# Nanobody side chains at the interface with a HigA-family antidote protein

The target is a HigA-family addiction module antidote protein from Enterobacterales.

Target sequence: MTKHNPPHAGEIIADIMEDLDIGIRELARALAVAPSSASHMVAGLTSITPEMAIKLSAVLGSTPAMWLRIQAAYDLDRAEKAVDLSVLNSRYKPEPL

Starting nanobody, numbered sequentially: QVQLVESGGGSVQAGGSLRLSCAASGYISSLYRVGWFRQAPGKEREGVAALLVIVGYKYYADSVKGRFTVSLDNAKNTVYLQMNSLKPEDTALYYCAAISPYGRGRFRAENMDYWGQGTQVTVSA

Folding the sequences together gives this model.
């Protein structure tokens, strides 16, 4: 399923934090990480690792897989805008079924 | 352009239950947020319950926690609000509302891109 303008995980986390009326220090404490790690994640400056995905699932809900899919969808969208397909050789691409 | 149509409103005695439905014309699973607001006469519209759709995070106003449950049925493209242990204070016009796939933000009226017409809920003492 292709997402239109996929959010980065930090945007989602920030919106949840506003719903909960909590800040970075409270989130960091709940996730058992340094406040700077929580801040960078919420700002979208770092990728969601599998470890963080497990923590996010335990603290905010959803599943670790869903948090990782959110990160992957965001990264793919950005990469598709940057990668130059015209310089690639598709000779090994199989015929469609 | 997503159209939202509420149903299930009505009159009930205090302590009773109602289930509101919100049917969408577009894929509800693609929305950023979808949920329910209410407005009582002479009061401002307030957020009641909502889903942050992609992660399934559920928001509830403090006044309804433990009594109301929001849920999504993707197959029917419908959002539900199950309202239990109703009080006269729950009397209001209830609106379904949503933030588009391109929108962001907390569940507040000024952030909503789509609104239903509302369904009346009346709870008598």
């Amino acid at each position: 399923m292709t997402k239109h303008n996929p959010p980065h995980a930090g945007e989602i986390i920030a919106d949840i934090m506003e719903d909960l009326d909590i800040g970075i220090r409270e989130l960091a404490r709940a996730l058992a990480v340094a406040p700077s790690s929580a801040s960078h994640m919420v700002a979208g400056l770092t990728s969601i690792t599998p470890e963080m995905a497990i923590k996010l699932s335990a603290v905010l809900g959803s599943t670790p897989a869903m948090w990782l899919r959110i990160q992957a969808a965001y990264d793919l969208d950005r990469a598709e805008k940057a990668v130059d397909l015209s310089v690639l050789n598709s000779r090994y691409k199989p015929e469609p079924l | 352009q997503v159209q939202l149509v509420e149903s299930g409103g009505g009159s009930v005695q205090a302590g009773g239950s109602l289930r509101l439905s919100c049917a969408a014309s577009g894929y509800i699973s693609s929305l950023y947020r979808v949920g329910w607001f209410r407005q009582a006469p002479g009061k401002e519209r307030e957020g009641v319950a909502a889903l942050l759709v992609i992660v399934g995070y559920k928001y509830y106003a403090d006044s309804v926690k433990g009594r109301f449950t929001v849920s999504l049925d993707n197959a029917k493209n419908t959002v539900y609000l199950q309202m239990n242990s109703l009080k006269p204070e729950d009397t209001a016009l209830y609106y379904c509302a949503a933030i588009s796939p391109y929108g962001r933000g907390r569940f507040r009226a000024e952030n909503m891109d789509y609104w239903g017409q509302g369904t009346q809920v009346t709870v008598s003492a």

All structures and changes in binding reported here are predictions, not measurements.

## The nanobody loops and target residues 12 to 19

Trial 1, L52E + Y57R + Y102F + R106T, underperforms the starting design in silico. The variant cannot be placed reliably, so its contacts are unknown. One plausible cost is the charge introduced at nanobody position 52, where leucine lay against the target's hydrophobic Ile12.

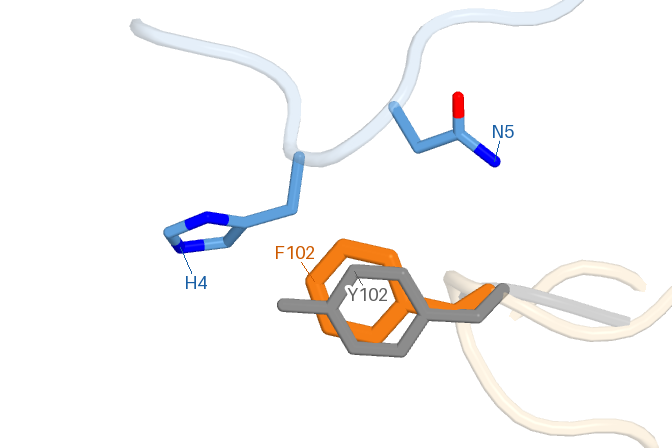
Y102F near target His4 and Asn5, with the variant overlaid on the earlier pose (old side chain gray, new orange, target residues blue). Here and below, any dashes link polar atoms that lie close in one sampled model; only those that persist from model to model count as bonds in the text.

In trial 2, Y32W + R33Y + L52E is predicted to be strongly deleterious, again without a dependable pose. Besides repeating the glutamate, it removes the nanobody's Arg33, which formed a salt bridge with target Asp19 and a hydrogen bond to the Asp15 backbone. Tyrosine cannot supply that positive charge.

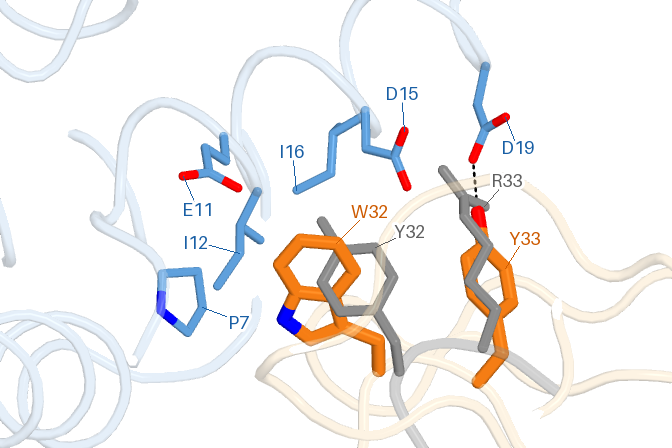
Y32W + R33Y beside target Ile12, Asp15 and Asp19.

Trial 3 combines R33K + Y59P + Y102K + R106E and underperforms in silico. The nanobody's Lys33 pairs with target Asp15 and Asp19, but Pro59 only grazes Asp19, and Gly105 loses its backbone hydrogen bond to Asp15. Glu106 also puts a negative charge beside target Glu18, a likely source of repulsion.

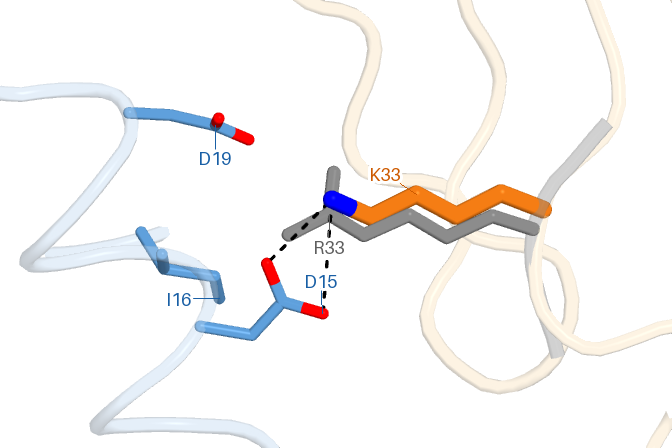
R33K with target Asp15, Ile16 and Asp19.

S29N + Y32N + L52I, in trial 4, is predicted to be deleterious. No trustworthy pose emerges. The nanobody's Tyr32 both rested on and hydrogen-bonded to target Asp15, and the shorter asparagine may be unable to do the same.

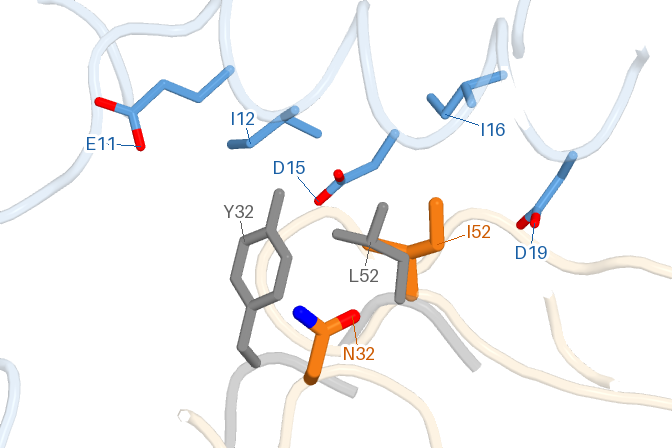
L52I + Y32N near target Ile12, Asp15 and Ile16.

## CDR1, CDR3 and the start of the target chain

Trial 5, Y32W + P101H + F107W, outperforms the starting design in silico and becomes the running best. The nanobody's Trp32 keeps the hydrogen bond to target Asp15 while its larger ring covers Pro7, Glu11 and Ile12. His101 lies against target His4, whereas Trp107, like its predecessor, only brushes Asp19. The broader aromatic contact may offset the loss of nanobody Arg104's interactions with target Asn5, Pro7 and Glu11, although no single swap can be credited.

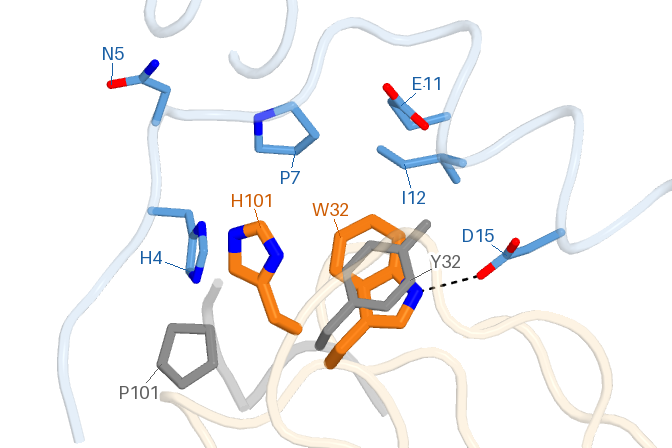
Y32W + P101H among target His4, Pro7, Glu11, Ile12 and Asp15.

In trial 6, R33H + L52M + Y57D + Y102T underperforms the running best by a wide margin in silico. Its pose is uncertain, but the chemistry suggests two liabilities. A mostly neutral histidine replaces the arginine paired with target Asp19, and an aspartate replaces the tyrosine that lay against the same acid.

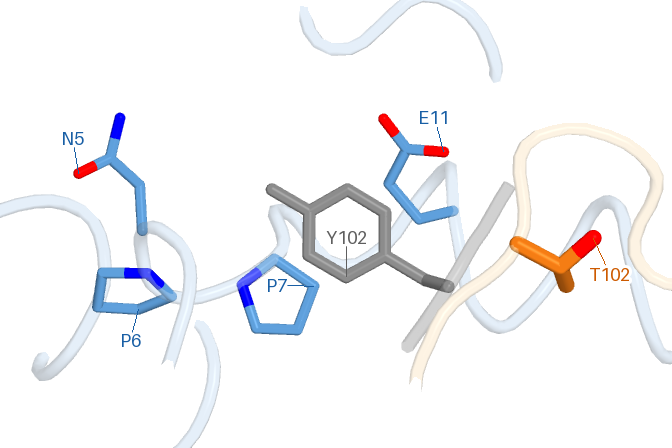
Y102T near target Asn5, Pro7 and Glu11, with the variant superimposed on the earlier pose.

Trial 7, R33K + L52K + Y59S + G105E, is predicted to be deleterious. The nanobody's Lys52 forms salt bridges with target Asp15 and Asp19, and Lys33 pairs with Asp15. However, Ser59 scarcely reaches Asp19, and Trp32 loses its contact with Pro7 and its hydrogen bond to Asp15. The added ion pairs apparently do not make up for the disturbed aromatic contacts.

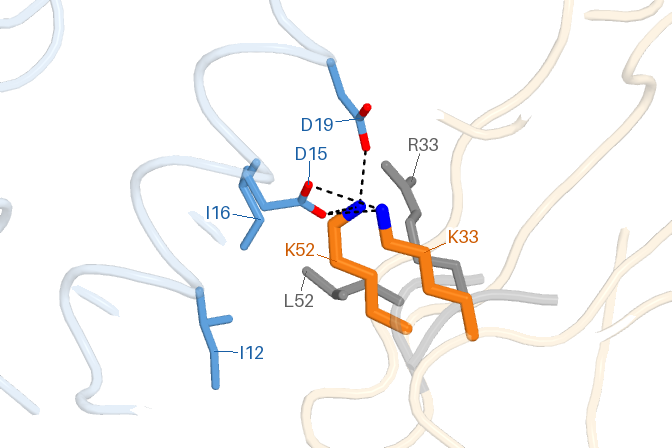
L52K + R33K facing target Ile12, Asp15, Ile16 and Asp19.

R33S + Y102F + R106Y underperforms in silico in trial 8. The nanobody's Ser33 gives up the salt bridge to target Asp19, and Phe102 stays against Pro7 and Glu11 without tyrosine's hydrogen bond to the Asn5 backbone. Tyr106 hydrogen-bonds to target Asp15 and Asp19 but lacks arginine's bonds to Glu18 and Asp21. Losing two positive charges probably matters against so acidic a surface.

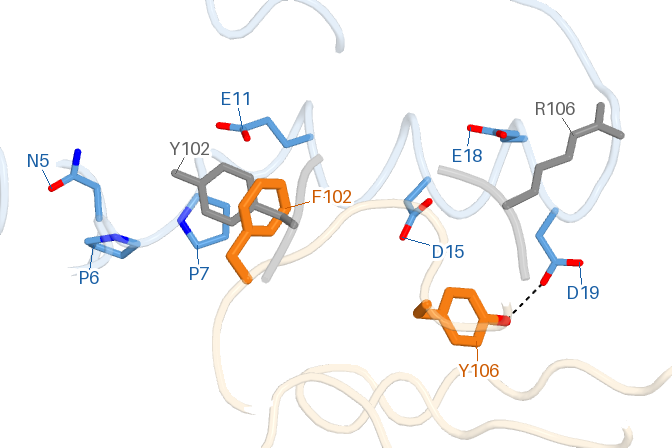
Y102F + R106Y with target Asn5, Pro7, Glu11, Asp15, Glu18 and Asp19.

## CDR2 and the hydrophobic patch around target Ile12

Trial 9, L52R + V55W + S100Y + Y102D, is predicted to be highly deleterious and yields no reliable complex. The nanobody's Leu52 lay against target Ile12 and Ile16, while Val55 fitted among Ile12, Ser62 and Trp67. A charged arginine and a bulky tryptophan may suit these largely nonpolar sites poorly.

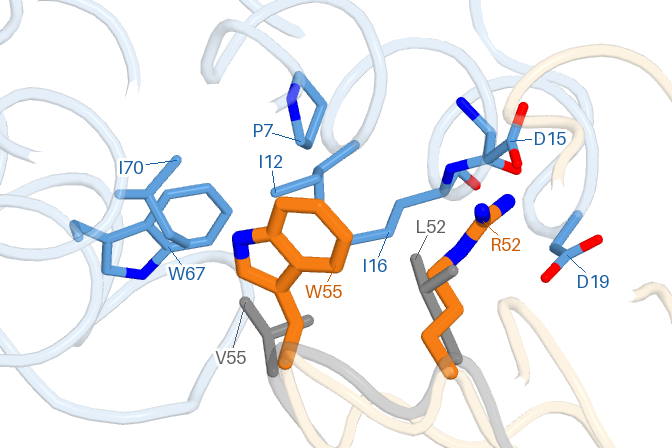
V55W + L52R near target Ile12, Ile16 and Trp67, with the variant overlaid on the earlier pose.

In trial 10, I54F + Y57L + Y59K + W107H greatly underperforms in silico. The nanobody's Phe54 adds contacts with target Ser62, Met66 and Trp67, and Leu57 trades Ile16 for Leu20. The pose shifts, taking nanobody Leu52 and Val55 off target Ile12, and Trp32 off Pro7. The larger ring may gain its contacts by displacing its neighbors.

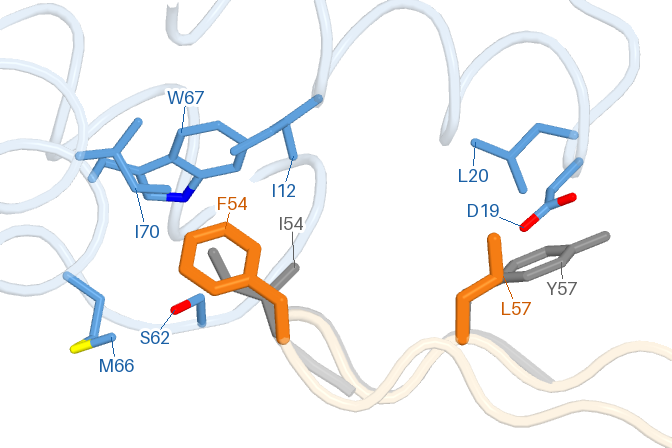
I54F + Y57L with target Ile12, Asp19, Leu20, Met66 and Trp67, the old binder overlaid on the new pose.

For trial 11, L52R + I54W + R106S, the predicted effect is strongly deleterious. With the pose unresolved, the cause is open. The variant again brings charge and bulk to the site facing target Ile12, and it removes the nanobody arginine that engaged Glu18 and Asp21.

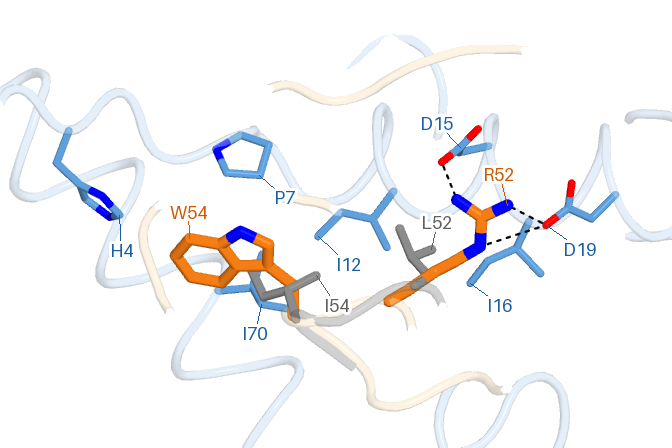
I54W + L52R beside target Ile12, Ile16 and Ile70.

Trial 12, L52I + I54L + Y57H + Y102D, is predicted to be beneficial, and all four swaps enter the running best. The nanobody's His57 retains contact with target Ile16 and Asp19, reaches Leu20 and adds a hydrogen bond to Asp19, suiting this mix of nonpolar and acidic residues. Leu54 touches target Pro7 and Ile12, while Ile52 makes only light contact and Asp102 none that persists. Elsewhere, nanobody Arg33 and Arg104 gain salt bridges to target Asp15 and Glu11, respectively. L52I and Y102D each appeared earlier in a losing variant, showing how little a combined outcome says about one swap.

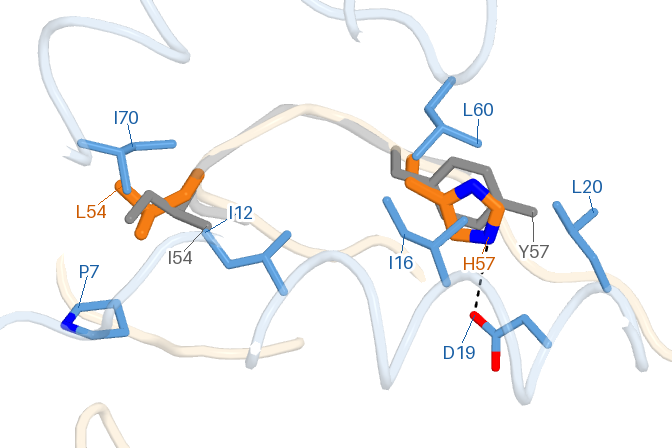
Y57H + I54L with target Pro7, Ile12, Ile16, Asp19 and Leu20.

## The target's acidic helix and its neighbors

R33N + I52L + R106M, in trial 13, falls far short of the running best in silico. The nanobody's Asn33 loses the salt bridges to target Asp15 and Asp19, and Met106 touches Glu18 without pairing with its charge. Nanobody Arg108 takes up a salt bridge to Glu18, but this seems insufficient to replace the lost arginines.

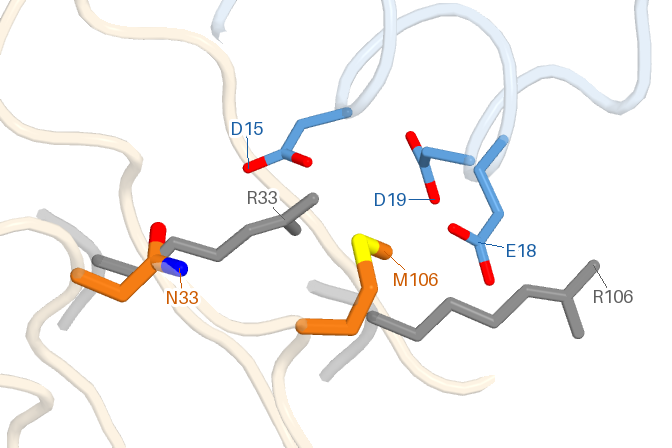
R106M + R33N opposite target Asp15, Glu18 and Asp19.

Trial 14, V55L + H57D + S100W + R106K, is predicted to be markedly deleterious, and the variant finds no convincing pose. An aspartate at nanobody position 57 would replace a hydrogen bond to target Asp19 with a like charge. Leucine may also crowd the space that valine occupies beside target Trp67.

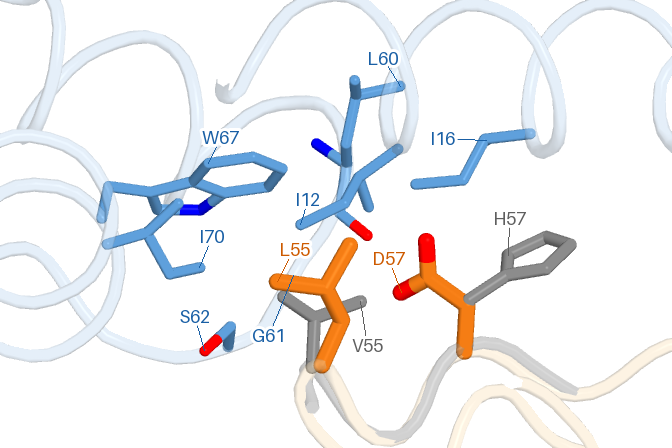
V55L + H57D near target Ile12, Ile16, Ser62 and Trp67, with the variant superimposed on the earlier pose.

In trial 15, W32Y + H57Y + H101G + D102Y underperforms in silico. The nanobody's Tyr32 keeps only target Asp15, Tyr57 lacks histidine's hydrogen bond to Asp19, and Gly101 abandons Lys3 and Asn5. Although Tyr102 reaches target Pro7, the pose shifts and nanobody Leu54 and Val55 leave Ile12. These scattered losses plausibly outweigh the gains.

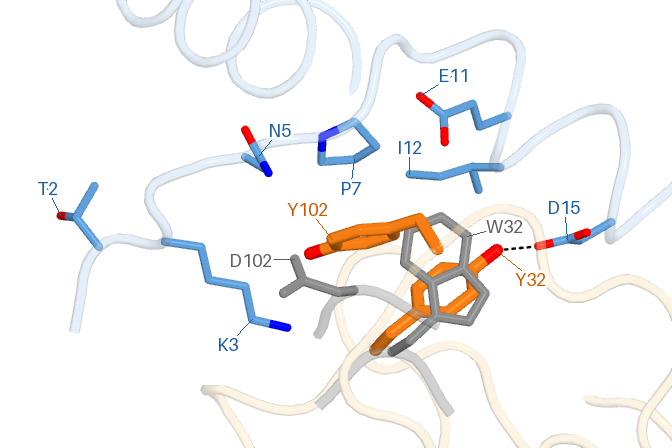
W32Y + D102Y with target Lys3, Asn5, Pro7, Ile12 and Asp15.

Trial 16, W32H + H57R + G105A, underperforms substantially in silico. The nanobody's His32 preserves the hydrogen bond to target Asp15 but not tryptophan's broad contact, and Ala105 lacks glycine's backbone bond to that residue. Arg57 leaves target Asp19 and bonds to the Leu60 backbone instead, so an opposite charge nearby does not guarantee a salt bridge.

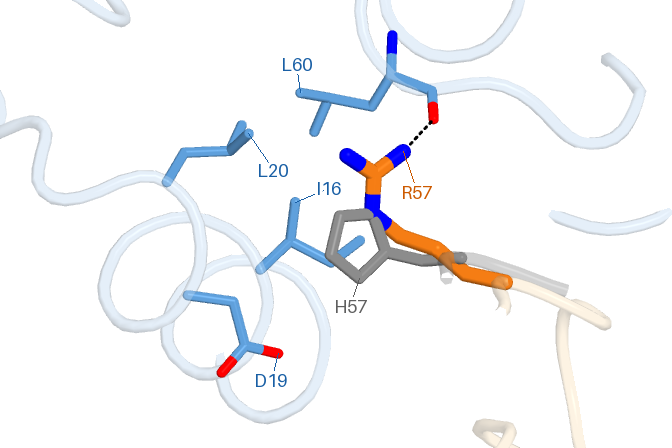
H57R among target Ile16, Asp19, Leu20 and Leu60.

## CDR2, CDR3 and the target's loops

In trial 17, I52N + V55L + S100Y + D102Q is predicted to be strongly deleterious. No dependable pose is available to explain it. As in trials 9 and 14, nanobody positions 55 and 100 are enlarged together, so crowding at either is possible.

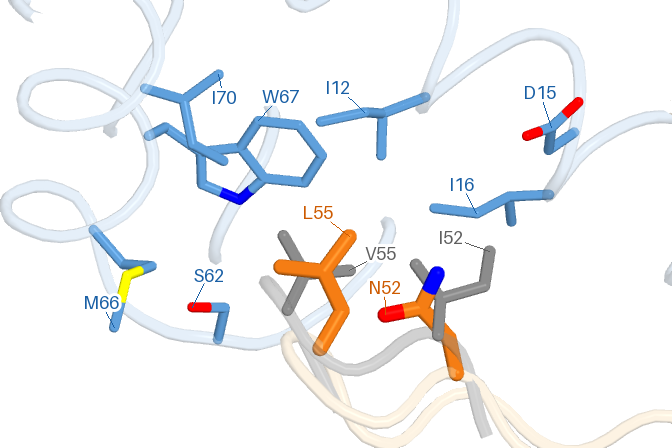
V55L + I52N near target Ile12, Ile16, Ser62 and Trp67.

Trial 18, W32Y + V53I + H101P + R104N, outperforms the running best in silico and is carried forward. The nanobody's Tyr32 keeps the hydrogen bond to target Asp15 and lies against Lys3 and Ile12. Pro101 meets target Asn5, Asn104 gives up the Glu11 salt bridge and touches Met1, and Ile53 makes no lasting contact. Nanobody Asp102 and Gly103 now form backbone-to-backbone hydrogen bonds with target Lys3. This pairing may compensate for the lost bonds from nanobody Arg33 and Gly105 to target Asp15. W32Y was also part of the losing trial 15, so its value may depend on the accompanying CDR3.

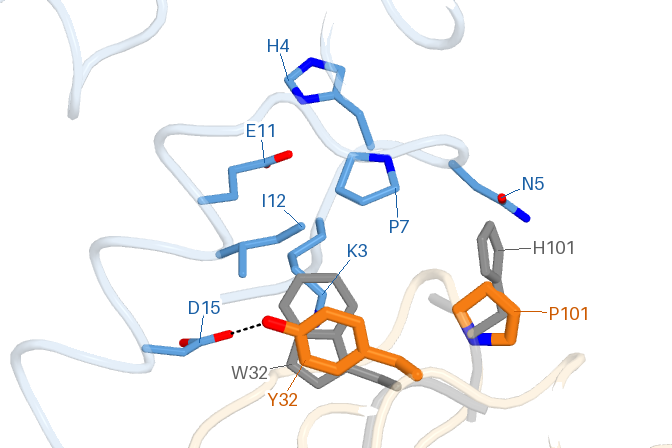
W32Y + H101P with target Lys3, Asn5, Ile12 and Asp15.

## The interface as a whole

The trial 18 design is the overall best. It far outperforms the start in silico, and its interface is modelled with confidence. Its net changes are L52I + V53I + I54L + Y57H + Y102D + R104N + F107W.

Final sequence: QVQLVESGGGSVQAGGSLRLSCAASGYISSLYRVGWFRQAPGKEREGVAALIILVGHKYYADSVKGRFTVSLDNAKNTVYLQMNSLKPEDTALYYCAAISPDGNGRWRAENMDYWGQGTQVTVSA

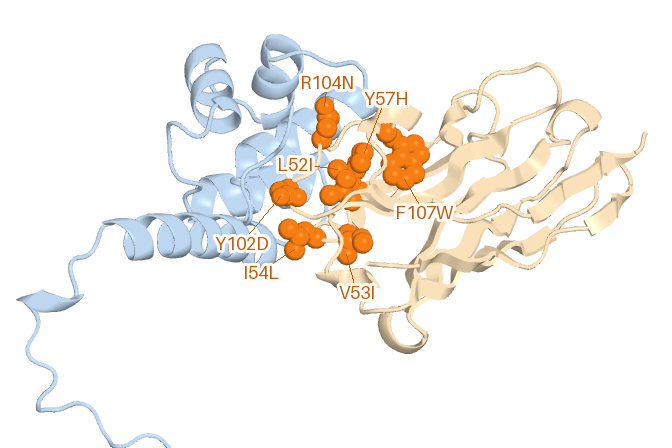
The final complex, with the target pale blue, the nanobody pale orange and side chains that differ from the start as orange spheres.

Because swaps were always combined, preferences at single positions are inferences. Against the target's acidic helix, the predictions favor tyrosine or tryptophan at nanobody position 32 to hydrogen-bond to Asp15 and cover Ile12. Target Asp19 is best served by the nanobody's Arg33, His57 and Tyr59, and Glu18 by Arg106, with Arg108 supplying the final salt bridge. Every variant that replaced Arg33 or Arg106 underperformed, even with lysine.

For the hydrophobic patch of target Ile12, Ile16, Trp67 and Ile70, the predictions favor modest aliphatic side chains: isoleucine or leucine at nanobody positions 52 and 54, and valine at 55. At the target's N-terminus, they favor a CDR3 whose backbone at positions 102 and 103 can pair with Lys3. They disfavor acids at nanobody positions 57 and 106, polar or charged residues at 52, aromatic rings at 54, and larger side chains at 55, 100 and 105.